User: The target is a T9SS type A sorting domain-containing protein from Zobellia galactanivorans.

Target sequence: MEAHPILGRDIYPNPVLDGILYLEGIDADTKNISIYSMMGYRVKSWVPDTSTKTPSIDLGQLDTGTYIMVIESNKRKIIKMIYKV

Starting antibody Fv, with heavy (HC) and light (LC) chains each numbered sequentially: VH: EVQLEQSGAELMKPGASVKISCKATGYSITSYIMEWIKQRPGHSLEWIGEIITGNGKTYYNEKVKGKVTFTADASSNTAYMQLSSLTSEDSAVYYCARNNDGILYWGQGTTLTVSS VL: DIELTQSPATLSVTPGDSVSLSCRASQSIFILLHWYQQKSHESPRLLIKYADILESGIPSRFSGSGSGTDFTLSINSVETEDFGVYFCQQTKKRPYTFGGGTKLDIK

The predicted pose of the binder on its target:
Amino acid sequence: MEAHPILGRDIYPNPVLDGILYLEGIDADTKNISIYSMMGYRVKSWVPDTSTKTPSIDLGQLDTGTYIMVIESNKRKIIKMIYKV
Amino acid sequence: EVQLEQSGAELMKPGASVKISCKATGYSITSYIMEWIKQRPGHSLEWIGEIITGNGKTYYNEKVKGKVTFTADASSNTAYMQLSSLTSEDSAVYYCARNNDGILYWGQGTTLTVSS
Amino acid sequence: DIELTQSPATLSVTPGDSVSLSCRASQSIFILLHWYQQKSHESPRLLIKYADILESGIPSRFSGSGSGTDFTLSINSVETEDFGVYFCQQTKKRPYTFGGGTKLDIK
Repeated sequence: MEAHPILGRDIYPNPVLDGILYLEGIDADTKNISIYSMMGYRVKSWVPDTSTKTPSIDLGQLDTGTYIMVIESNKRKIIKMIYKV
Repeated sequence: EVQLEQSGAELMKPGASVKISCKATGYSITSYIMEWIKQRPGHSLEWIGEIITGNGKTYYNEKVKGKVTFTADASSNTAYMQLSSLTSEDSAVYYCARNNDGILYWGQGTTLTVSS
Repeated sequence: DIELTQSPATLSVTPGDSVSLSCRASQSIFILLHWYQQKSHESPRLLIKYADILESGIPSRFSGSGSGTDFTLSINSVETEDFGVYFCQQTKKRPYTFGGGTKLDIK
């Protein structure tokens, strides 16, 4: 079963409990994903593999806290809060 | 489609306890935080607290500490809020809300009336 | 706690008018400010997230602006379906707090 058509633009799990965050339904033309701390530091930046249906990223090395993820494509910029436990 | 369906209205006497349920469909509650919010008539929205349903950890607004308990049951995909030692100040509409990336998606609300 | 002060408390307008609603935070919340609409006997509905991002399915006559402490929700050419109460909410710091609301009434 496709696991959540409405959730196809969702990140999960949020909070990230075991370090792995899944990125369902991101735009195929996504150029970059960055994660910023609440202090404004960029703590991670990468280009996702958009050939997969649900790309993932290991955030296990990030400290517990709240972060802002910015997903950039040719068309738009998407902002999501991430809670890391 | 994501939906949060809350249990029905409750009429309670002072001193009683009540448990309000919030059943999720369209997603697993263990993937996100569940928030609880109170709205008294004529008042704004008041954050009661939250449960991280994936590990069971809770955070309560200090104003309600000792009055409120959050639980969740992953097998039924349902979150619960229990209110104890009810007073007339507990009369309100109570909402559960899924916190997805800092954004709330709300249940329909449960009206609690506490009267002698 | 971070206080959110909304003004005005009530706006009375005729359909077709354009309006701006204010939300001010007691300390900087960066862009972590969201706008909800609540109609009588309904749950709040998300309109604008992260100060200025329109939620999917919300009419483009709604827009948001601001950062830091001063935020604005604008409605260009109000329609009858827009009457209700508008709340801002901050998610910078627990406890998450809501503004007192602005009621949009028909004149």

Expert: All structures and binding effects here are computed estimates that experiments would have to confirm.

User: What does HC p.Ile33Val/LC p.Arg94Gln do in the first round?

Expert: It is predicted to destabilize the complex greatly. HC Ile33, in CDR-H1, rests against target Pro15 and Tyr83, while LC Arg94 has no lasting target contact. The variant cannot be placed reliably. Valine may be too short for that hydrophobic patch, but neither edit is tested alone.

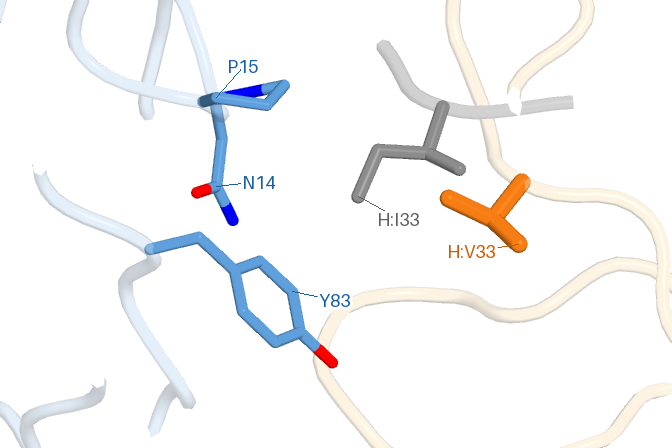
HC p.Ile33Val near target Asn14, Pro15 and Tyr83, with the old side chain gray, the new one orange and target residues blue. Each close-up shows one of several predicted models, with close polar atoms joined by dashes; the text follows the consensus of the predictions, so the two can differ.

User: And HC p.Asn99Trp/LC p.Lys92Arg?

Expert: This ranks far below the starting design. HC Asn99, in CDR-H3, lies against target Tyr83 and hydrogen-bonds to it, and LC Lys92 touches target Met38. No convincing binding mode remains. Tryptophan could crowd a site suited to a small polar group, though the arginine may contribute.

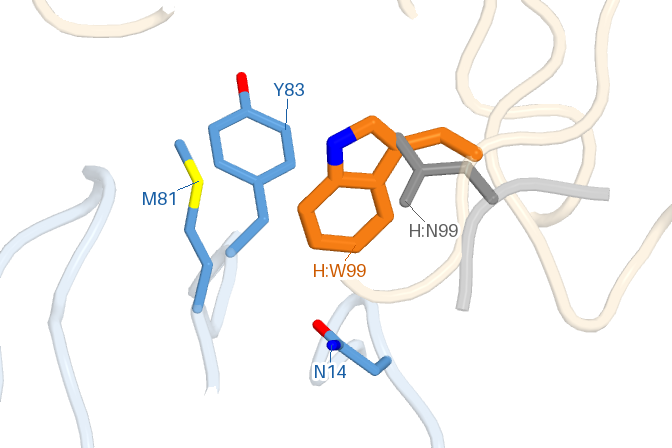
HC p.Asn99Trp with target Asn14, Met81 and Tyr83.

User: What about HC p.Ile52Tyr, in CDR-H2?

Expert: Predicted binding is stronger, making this the best design so far. Isoleucine contacts target Pro15; tyrosine keeps that contact and also reaches target Val85. The ring's wider coverage seems to outweigh losses elsewhere: HC Val2 against target Leu7, LC Tyr50 against target Lys80, and the hydrogen bond from HC Asn100 to target Asp10.

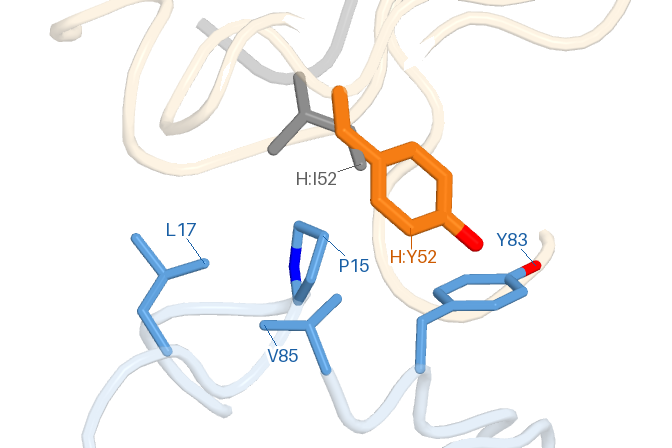
HC p.Ile52Tyr with target Pro15, Leu17, Tyr83 and Val85.

User: Building on that, how does HC p.Asp101Arg fare?

Expert: It is predicted to be very harmful. HC Asp101, in CDR-H3, sits against target Ile11 and Lys80, forms a salt bridge with that lysine, and shares a backbone hydrogen bond with target Met81. Arginine yields no reliable complex, plausibly because it is much longer and brings a positive charge beside the lysine.

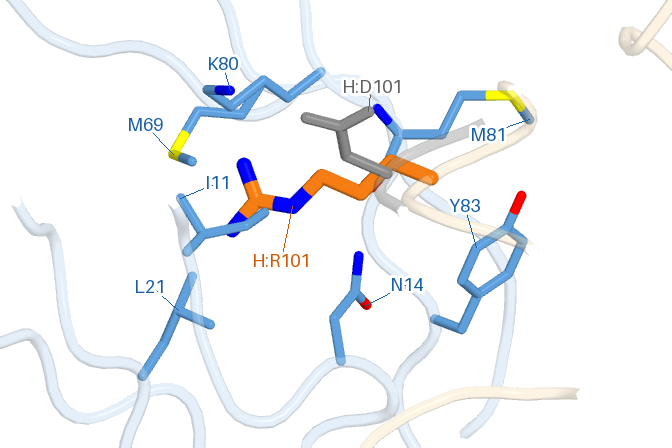
HC p.Asp101Arg laid onto the earlier design's pose, near target Ile11, Lys80 and Met81.

User: What happens with LC p.Tyr50Gly?

Expert: Predicted binding is weaker, so the tyrosine stays. This CDR-L2 residue covers target Ile79 and Met81 and hydrogen-bonds to the latter's backbone. Glycine, having no side chain, keeps none of these contacts, which probably explains the drop.

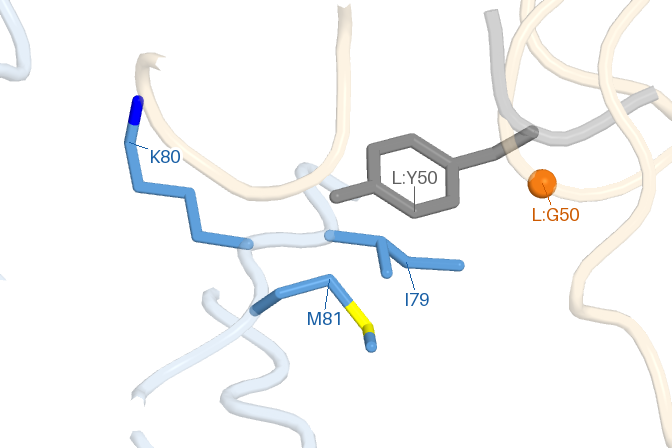
LC p.Tyr50Gly with target Ile79, Lys80 and Met81.

User: And HC p.Asp101Asn?

Expert: It is predicted to be harmless, but brings no gain and is not kept. Asparagine loses the salt bridge while preserving the packing and backbone bond, and adds hydrogen bonds to target Asp10 and Asn14. HC Asn55 also meets target Leu17. The charge appears dispensable when a similarly sized residue finds other polar partners.

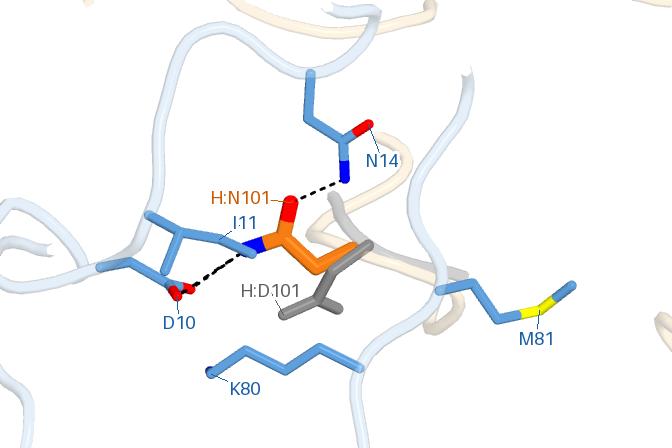
HC p.Asp101Asn with target Asp10, Ile11, Asn14, Lys80 and Met81.

User: How about HC p.Asn100Ser/LC p.Tyr96Phe?

Expert: The ranking hardly moves, and the best design so far stands. HC Asn100 only grazes target Asp10, whereas serine makes a backbone hydrogen bond to target Asn14. In CDR-L3, phenylalanine loses LC Tyr96's faint contact with target Tyr83, while elsewhere HC Tyr32 gains target Tyr12. These changes may be minor or may cancel.

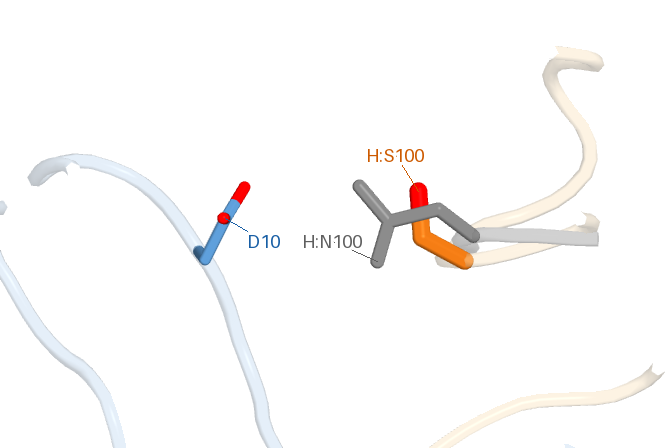
HC p.Asn100Ser with target Asp10.

User: What does HC p.Asp101Tyr do?

Expert: It ranks far lower. No credible arrangement replaces the aspartate's salt bridge, packing and backbone bond. Since neutral asparagine is tolerated while arginine and tyrosine are not, bulk is the likeliest shared problem.

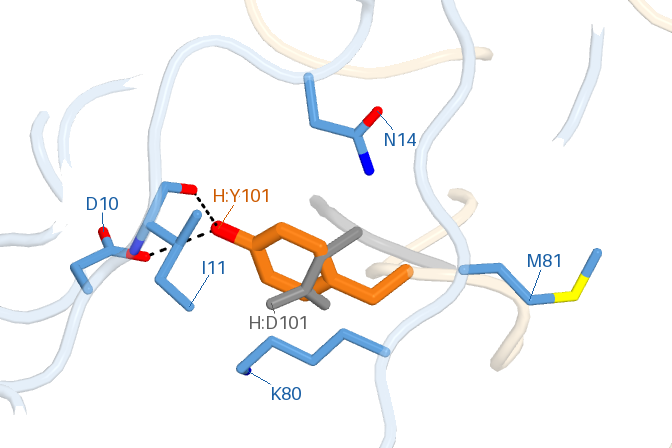
HC p.Asp101Tyr with target Asp10, Ile11, Asn14, Lys80 and Met81.

User: And a round with HC p.Tyr105Leu/LC p.Phe30His?

Expert: Predicted binding is much weaker, and both edits are dropped. HC Tyr105 has no persistent target contact, but LC Phe30, in CDR-L1, leans on target Ile68. The variant's placement is uncertain. The more polar histidine may suit isoleucine poorly, although the pair leaves the cause open.

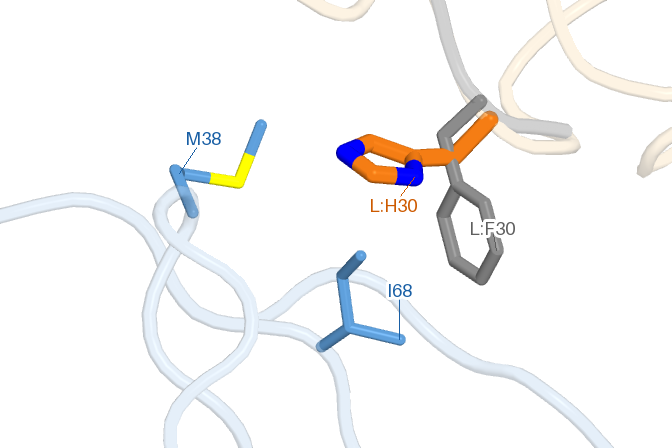
LC p.Phe30His laid onto the earlier design's pose, near target Met38 and Ile68.

User: What comes of LC p.Tyr50Ala/LC p.Lys92Val?

Expert: The pair is predicted to destabilize the complex severely. Beforehand, LC Tyr50 engages target Ile79 and Met81, and LC Lys92 touches target Met38; afterwards no dependable complex emerges. Like glycine, alanine lacks the ring and hydroxyl. The steeper fall here could involve the valine.

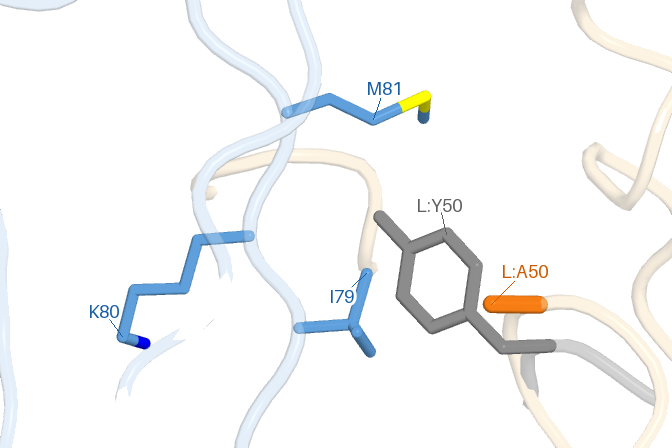
LC p.Tyr50Ala with target Ile79, Lys80 and Met81.

User: How does HC p.Ser31Leu fare?

Expert: It ranks far higher and becomes the best design so far. This CDR-H1 position keeps its backbone hydrogen bond with target Asn14, and leucine adds packing against target Tyr12. HC Tyr105 also reaches target Leu7. Burying more nonpolar surface while preserving the backbone pairing may account for some of the gain.

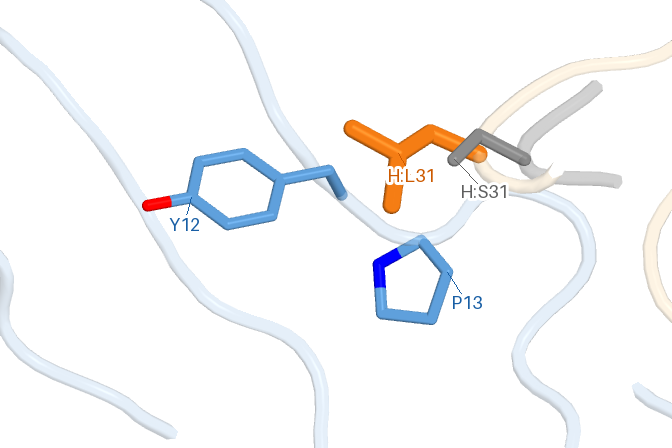
HC p.Ser31Leu with target Tyr12 and Pro13.

User: From there, what about HC p.Asn100Thr/LC p.Thr91Ile?

Expert: Together they are predicted to be helpful, and both carry forward. HC Asn100 by now makes a backbone hydrogen bond to target Asn14, which threonine retains. LC position 91, in CDR-L3, contacts target Met81 before and after, while LC Lys92 slips away from target Met38. Isoleucine may match the nonpolar methionine better, but the contacts don't explain the gain or single out either edit.

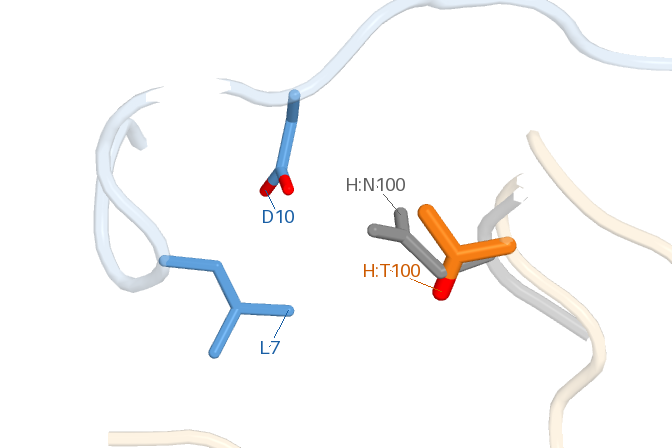
HC p.Asn100Thr with target Leu7 and Asp10.

User: And LC p.Lys92Trp?

Expert: Predicted binding is essentially unchanged, so lysine stays. Tryptophan settles against target Met38, which the lysine now only brushes. Extra contact there apparently adds little.

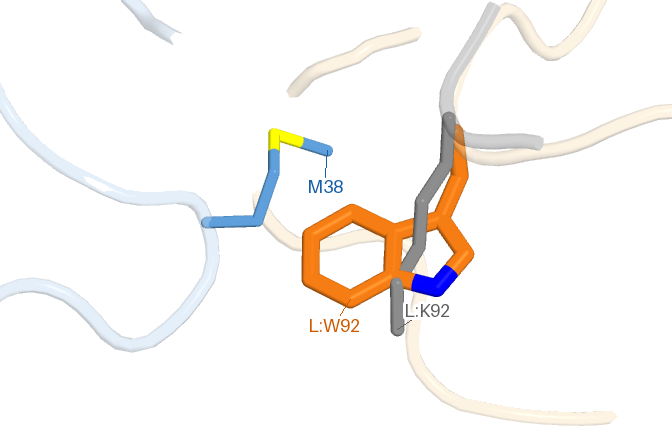
LC p.Lys92Trp with target Met38.

User: What does HC p.Leu31Met/HC p.Tyr105Val do?

Expert: It ranks about level and is not adopted. In the best design so far, HC Leu31 keeps its backbone bond to target Asn14 but no longer shows packing against target Tyr12; methionine makes both. Valine gives up HC Tyr105's now marginal contact with target Leu7. Those packing contacts may therefore not fully explain leucine's earlier benefit.

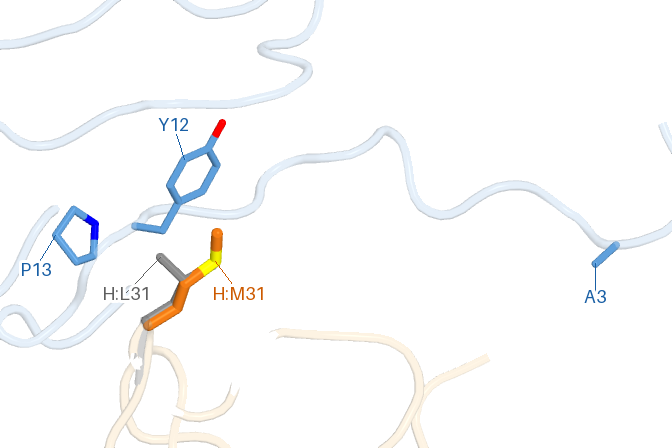
HC p.Leu31Met with target Ala3, Tyr12 and Pro13.

User: How about HC p.Tyr105Trp?

Expert: This edit is predicted to be neutral and is left out. Tyrosine skims target Leu7, and the larger tryptophan finds no stable partner, suggesting that this end of CDR-H3 contributes little directly.

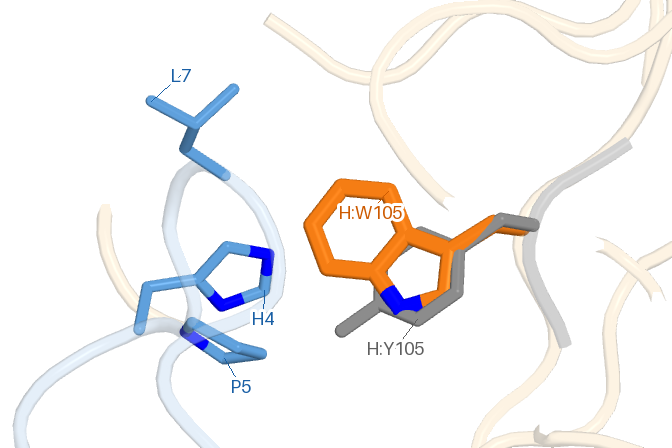
HC p.Tyr105Trp with target His4, Pro5 and Leu7.

User: And HC p.Gly102Ser?

Expert: Predicted binding is far weaker, so glycine remains. HC Gly102 lightly touches target Met81 and Tyr83. Serine makes no lasting contact, and neighboring HC Asp101 loses both its packing against target Ile11 and its backbone bond with target Met81. Glycine probably permits a loop shape or close approach that a side chain disrupts.

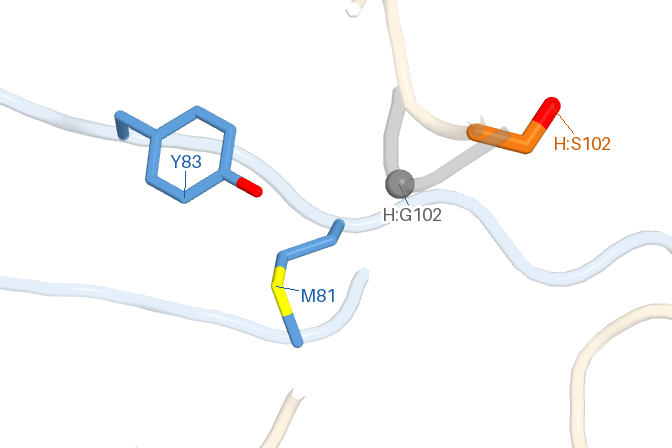
HC p.Gly102Ser with target Met81 and Tyr83.

User: Which design is best overall?

Expert: The one carrying HC p.Ser31Leu/HC p.Ile52Tyr/HC p.Asn100Thr/LC p.Thr91Ile. It ranks far higher than the start, and its interface is predicted with confidence.

Final sequence: VH: EVQLEQSGAELMKPGASVKISCKATGYSITLYIMEWIKQRPGHSLEWIGEIYTGNGKTYYNEKVKGKVTFTADASSNTAYMQLSSLTSEDSAVYYCARNTDGILYWGQGTTLTVSS VL: DIELTQSPATLSVTPGDSVSLSCRASQSIFILLHWYQQKSHESPRLLIKYADILESGIPSRFSGSGSGTDFTLSINSVETEDFGVYFCQQIKKRPYTFGGGTKLDIK

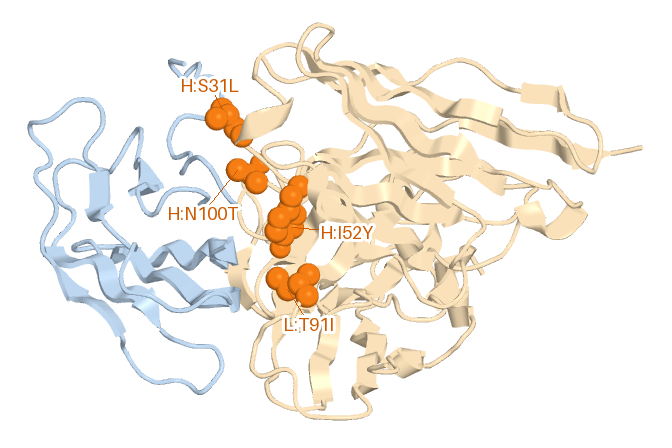
The whole final complex, with the target pale blue, the binder pale orange and side chains that differ from the start as orange spheres.

User: What does this target want from a binder?

Expert: The predictions favor backbone hydrogen bonds surrounded by hydrophobic packing. HC position 31 pairs with target Asn14 and does much better with leucine than serine, with methionine looking comparable in a paired edit. HC position 101 pairs with target Met81 and suits a compact polar residue, aspartate or asparagine, followed by HC Gly102.

Tyrosine is favored at HC position 52, over target Pro15 and Val85, and at LC position 50, over target Ile79 and Met81. HC Thr100 and LC Ile91 are favored as a pair. HC Tyr32, never edited, hydrogen-bonds to the backbone of target Ile11. Nonpolar HC Ile33, small polar HC Asn99 and aromatic LC Phe30 look worth keeping, though that evidence comes only from paired edits.

The predictions argue against bulk at HC position 101, serine in place of HC Gly102, and removing the ring of LC Tyr50. Enlarging LC Lys92 or HC Tyr105 to tryptophan offers no predicted gain.